# Designing a minibinder for a DinB-like protein

Our target is a DinB-like domain-containing protein from Exiguobacterium. The site we will be looking at is built mostly from helices, with a few loops, and it mixes aromatic side chains with histidines and charged groups.

Here is the target sequence, which may be one domain of the protein: MRHELTELQFAIDYYKSLERLSGEEWELPLAVDKWTVQECVSHLFLWDRYYLDHAVSKLPDERLTLVQTDYDEFNRLAVEYAHHIDALALLKKAIGVRRELVTLLDRLTDEQYERTYEGTFQPKVFVESFIAHDHHHQDQIDAALARLKRN

And here is our starting binder, 93 residues long: GRRRRRRRRLERIFERIGKKILRKLFKKVKERGGNISQEDLRELLKELFQDDFEEILEDYDDDDDRKEVRKEHKKAYYKALFYFIIFFLMNRQ

Every structure and every change in binding you will meet is computed rather than measured, and reflects how a model judges each variant's interface. Each step edits the best design so far, which we call the incumbent.

## Step 1: Q38M, E39Y and I86M

We begin with Q38M and E39Y in the binder's second helix and I86M in its third. The starting design has no reliable placement on the target, so we cannot say what the old residues touch.

Predicted affinity falls. The variant cannot be placed either, which leaves us no contacts to reason from, and we keep the starting design.

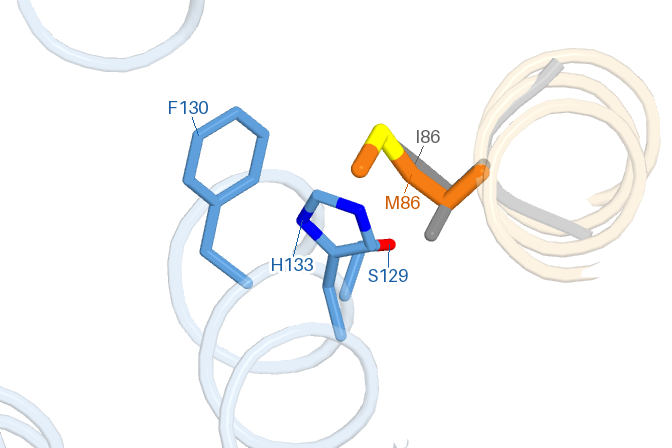
I86M is shown with target Ser129, Phe130 and His133, with the old side chain in gray, the new one in orange and target residues in blue. These views use one predicted model apiece and draw its polar contacts as dashes; the discussion ignores those that don't recur across predictions.

## Step 2: Q38E

Now Q38E comes alone, turning the binder's neutral Gln38, whose partners are unknown, into an acid.

The predicted effect is negative. With the binding geometry still uncertain, we drop the edit without a structural explanation.

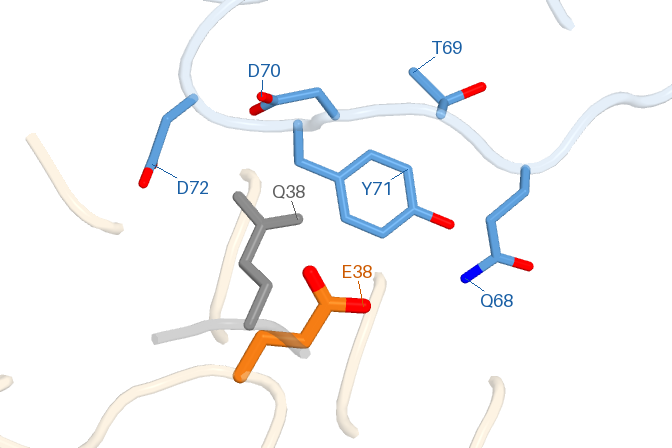
Q38E is shown with target Gln68, Thr69, Asp70, Tyr71 and Asp72.

## Step 3: Y78F

In the third helix, Y78F takes the hydroxyl off binder Tyr78, which has no contacts we can trust.

Predicted affinity stays about level. The binder still finds no definite position, and the starting design remains the incumbent.

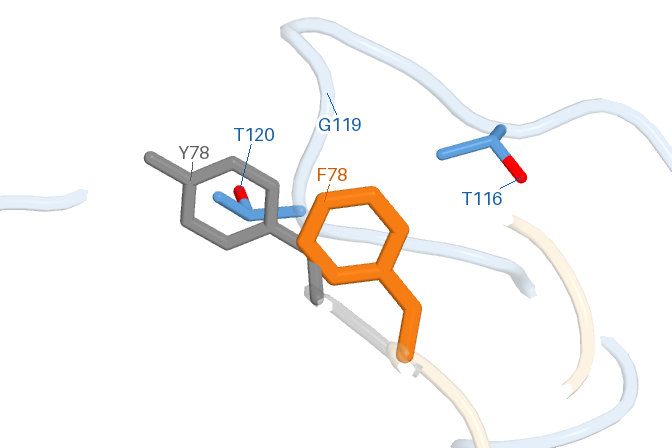
Y78F appears alongside target Thr116, Gly119 and Thr120.

## Step 4: F53Y, K74E and K75Y

Here F53Y in the second helix joins K74E and K75Y in the third. Again, we have no dependable contacts for the old residues.

Predicted affinity rises, and the binder now has a confident placement. Its Tyr75 rests against target Lys124 and Val125 and hydrogen-bonds to Glu128, while binder Tyr53 and Glu74 make no consistent contact. A ring that both packs and donates a hydrogen bond is a plausible anchor, but the edits arrive together, so we cannot single one out. All three carry forward.

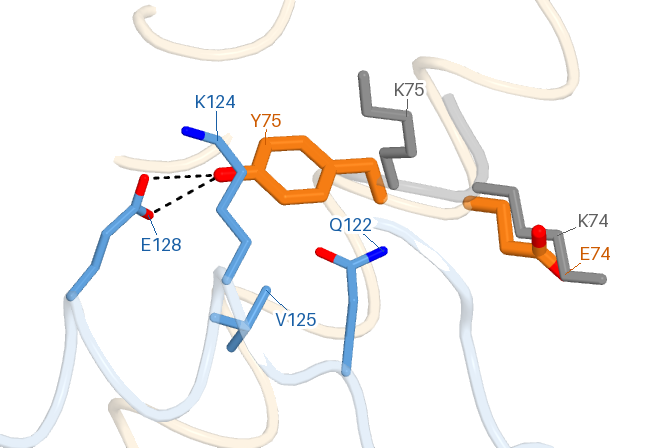
K75Y and K74E are shown with target Gln122, Lys124, Val125 and Glu128, with the old binder laid onto the new pose.

## Step 5: L89F and N91D

Near the end of the third helix come L89F and N91D. Binder Leu89 lies against target Tyr71, and binder Asn91 hydrogen-bonds to target His43, His133 and His137.

The predicted effect is positive, and both edits enter the incumbent. The partners stay the same, so any explanation probably lies in the quality of the contacts. Phenylalanine offers the tyrosine an aromatic face, and aspartate may accept stronger hydrogen bonds from the histidines. Either or both could matter.

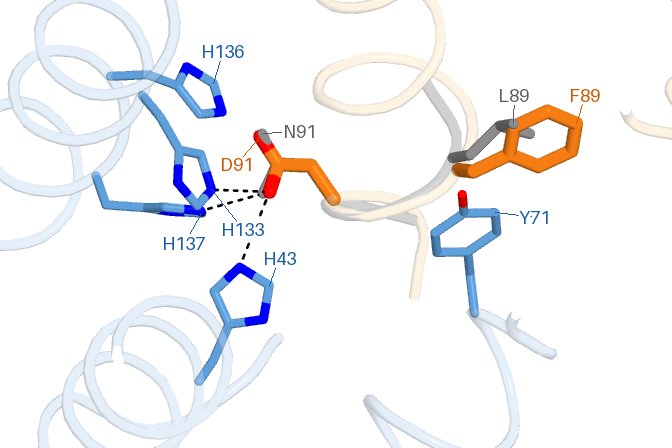
N91D and L89F are shown with target His43, Tyr71, His133, His136 and His137.

## Step 6: M90Q

Between those positions sits binder Met90, which M90Q replaces with a polar residue of similar length. The methionine nestles among target Trp47, Tyr71 and Phe130, and its backbone hydrogen-bonds to Asn75.

Predicted affinity falls sharply, and the binder loses its defined placement. We can infer that this aromatic pocket poorly compensates an amide for leaving water. Met90 stays.

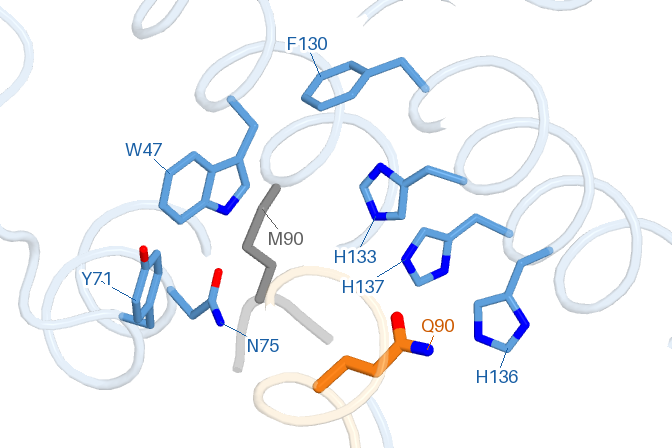
M90Q is laid onto the earlier design's pose, with target residues including Trp47, Tyr71, Asn75 and Phe130.

## Step 7: Q38H and F87Y

Next we pair Q38H with F87Y. Binder Gln38 hydrogen-bonds to target Tyr71, while Phe87, on the binder's third helix, leans on target Ala132, His133 and His136.

Together they have a negative predicted effect. His38 keeps the hydrogen bond and adds packing against Tyr71. Tyr87 bonds to the backbone of Ala132 but now packs only against His136, and elsewhere binder Lys79 loses its packing with target Val125. Perhaps accommodating the hydroxyl shifts the helix, though His38 could also be responsible. We keep neither edit.

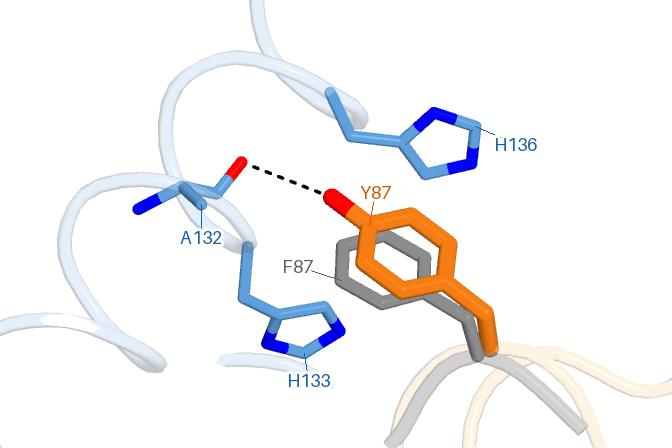
F87Y is shown with target Ala132, His133 and His136.

## Step 8: K46E

K46E reverses a charge on the second helix, where binder Lys46 has no lasting contact with the target.

The predicted effect is roughly neutral. Glu46 finds no regular partner either, which probably explains the indifference, and the incumbent stands.

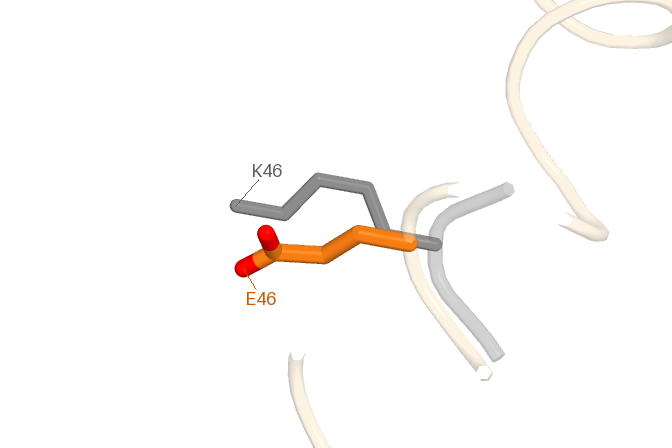
K46E is shown with no target residue near enough to draw.

## Step 9: Q38F, D91L and R92N

Consider Q38F, D91L and R92N together. Binder Gln38 bonds to target Tyr71, and binder Asp91 to the target's histidine cluster. Arg92, in the binder's terminal loop, forms a salt bridge with target Asp72.

We see a large fall in predicted affinity, and the complex is no longer modelled with confidence. Phenylalanine and leucine side chains cannot supply those hydrogen bonds, and asparagine lacks the charge for a salt bridge. Any of these losses could contribute, and the whole set is discarded.

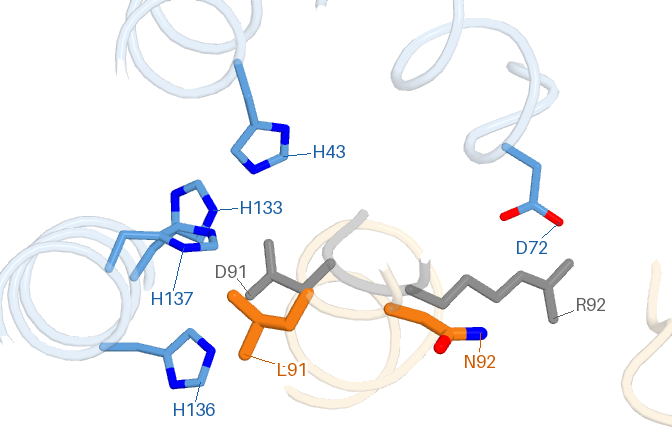
D91L and R92N appear with target His43, Asp72, His133, His136 and His137.

## Step 10: R42K, I85N and F89I

This step combines R42K, I85N and F89I. From the binder's second helix, Arg42 hydrogen-bonds to the backbone of target Gly119. From its third, Ile85 and Phe89 both press against target Tyr71.

The predicted effect is strongly negative, with no trustworthy arrangement left to inspect. Thinning the hydrophobic cover around Tyr71 is a likely cause, although we cannot separate it from the arginine edit. The incumbent holds.

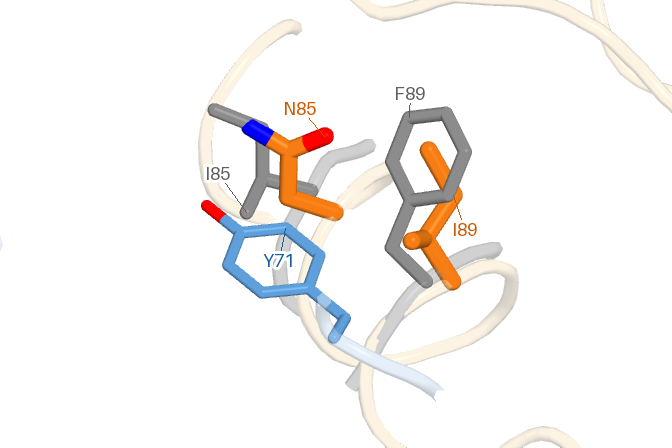
F89I and I85N are shown with target Tyr71.

## Step 11: Y83I

In the third helix, binder Tyr83 only grazes target Ser129. Y83I puts a smaller, branched side chain there.

Predicted affinity is essentially unchanged, so we keep the tyrosine. Ile83 does pack against Ser129, which reminds us that a closer contact need not bring a predicted gain.

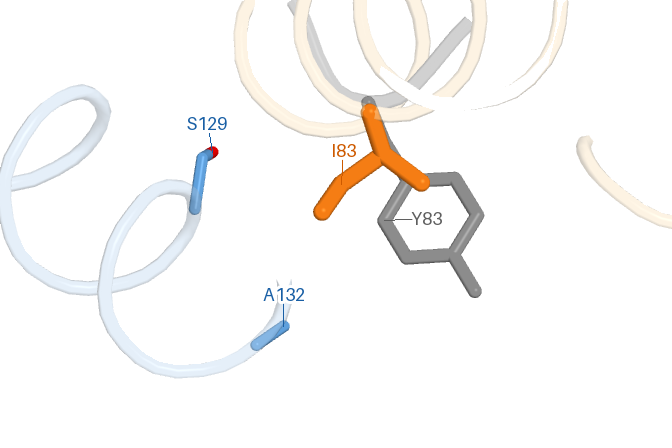
Y83I is shown with target Ser129 and Ala132.

## Step 12: Y83L

Y83L replaces that same tyrosine, with its glancing contact to target Ser129, by an isomer of isoleucine.

Predicted affinity rises, and Leu83 joins the incumbent. It packs against Ser129 just as isoleucine does, so contacts alone do not explain the difference. Leucine branches farther from the backbone and generally suits helices better, which may help it fit here.

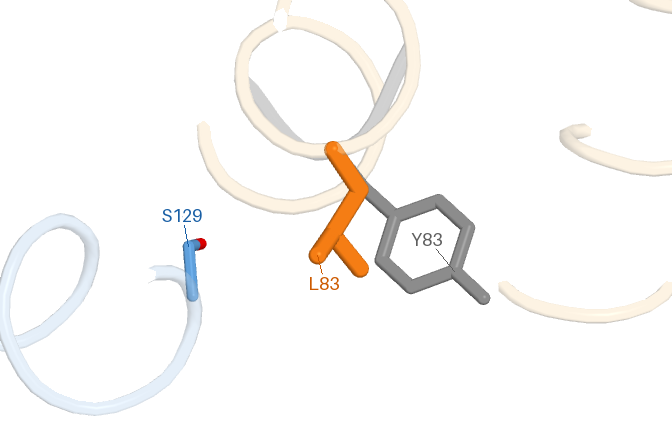
Y83L is shown with target Ser129.

## Step 13: M90F

We return to binder Met90, seated among target Trp47, Tyr71 and Phe130. M90F trades its flexible chain for a ring.

The result is a fall in predicted affinity. Phe90 retains those partners and the backbone bond to Asn75, and even reaches target Tyr51. Taken with the glutamine result, this suggests a pocket that prefers a side chain both nonpolar and pliable. We stay with methionine.

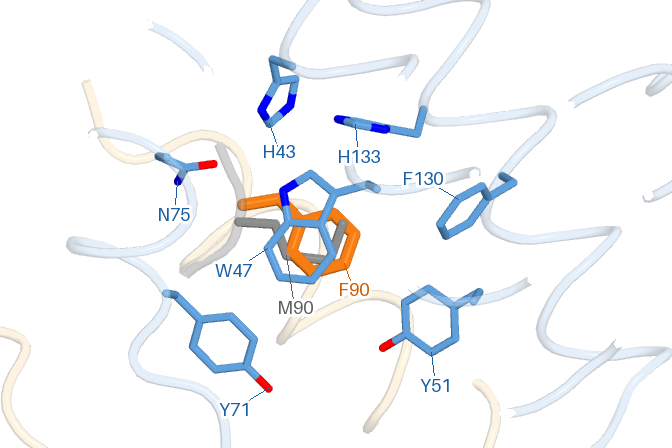
M90F is shown with target residues including Trp47, Tyr51, Tyr71, Asn75 and Phe130.

## Step 14: R12E and F82M

Now take R12E with F82M. Arg12, in the binder's first helix, has no persistent target partner. Phe82, in its third, lies across target Tyr51, Val125, Phe126, Ser129 and Phe130.

Predicted affinity hardly moves. Met82 loses Phe130 but holds the rest, and binder Tyr75 gains packing against target Glu128. Methionine may fill enough of the same space to substitute, though it is not tested alone. Neither edit carries forward.

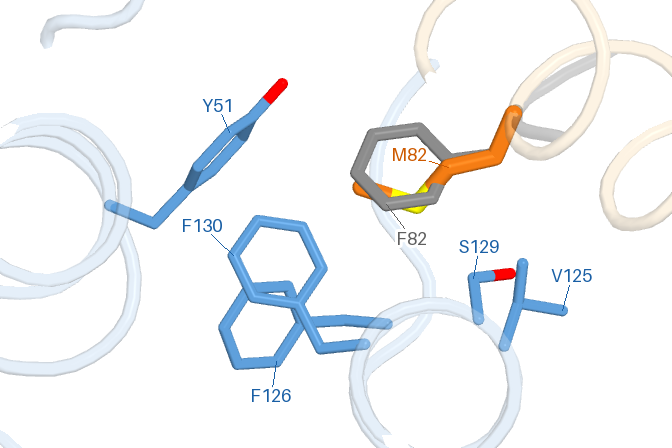
F82M appears with target Tyr51, Val125, Phe126, Ser129 and Phe130.

## Step 15: L83F

With L83F, an aromatic ring replaces binder Leu83, which sits against target Ser129.

Here the predicted effect is negative, and leucine stays. Phe83 merely brushes target Ser129 and Ala132. Tyrosine also makes little contact from this position, so a flat ring seems to fit this surface less snugly.

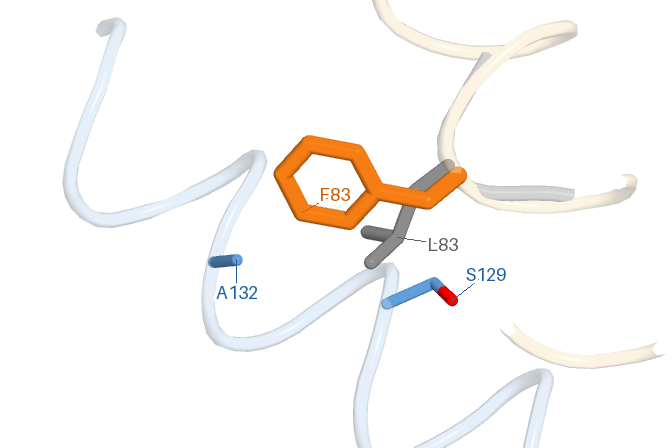
L83F is shown with target Ser129 and Ala132.

## Step 16: Y78L

Y78L changes the binder residue facing a target loop, where Tyr78 packs against Thr116 and Gly119 and hydrogen-bonds to the backbone of Gly119.

Predicted affinity rises, and we keep the edit. Leu78 gives up that bond and settles against target Thr116 and Thr120, while binder Tyr75 adds packing with target Glu128. A compact side chain may seat the helix better. Removing only the hydroxyl makes little difference in step 3, although that design has no settled placement, which limits the comparison.

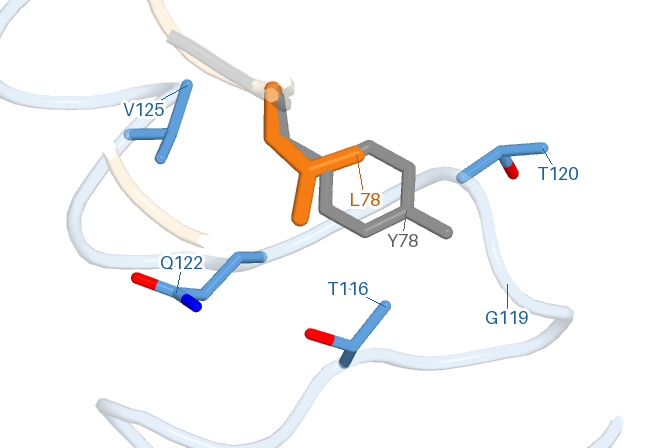
Y78L is shown with target Thr116, Gly119, Thr120, Gln122 and Val125.

## What this target wants

The best design overall comes from step 16 and carries F53Y, K74E, K75Y, Y78L, Y83L, L89F and N91D. Its interface is modelled confidently, and its predicted affinity is far above that of the start.

Here is its sequence: GRRRRRRRRLERIFERIGKKILRKLFKKVKERGGNISQEDLRELLKELFQDDYEEILEDYDDDDDRKEVRKEHEYAYLKALFLFIIFFFMDRQ

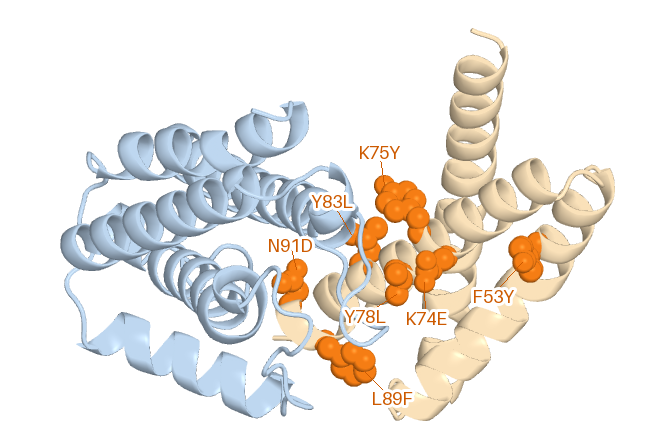
The final complex is shown with the target in pale blue, the binder in pale orange and side chains that differ from the start as orange spheres.

The predictions favor an interface carried by the binder's third helix, with a hydrophobic core. That means flexible Met90 in the target's aromatic pocket, Ile85 and Phe89 against target Tyr71, and Phe82, Ile86 and Phe87 along the target helix from Val125 to His136. Leucine is the best residue tried at binder positions 78 and 83.

They also favor polar partners around that core: binder Tyr75 and Lys79 for target Glu128, binder Asp91 for the histidine cluster, binder Arg92 for target Asp72, and binder Gln38 for target Tyr71.

On the binder, the predictions argue against glutamine or phenylalanine at 90 and phenylalanine at 83. Less certainly, because the edits come in groups, they discourage adding a hydroxyl at 87, stripping the charges from 91 and 92, or reducing the nonpolar surface at 85 and 89.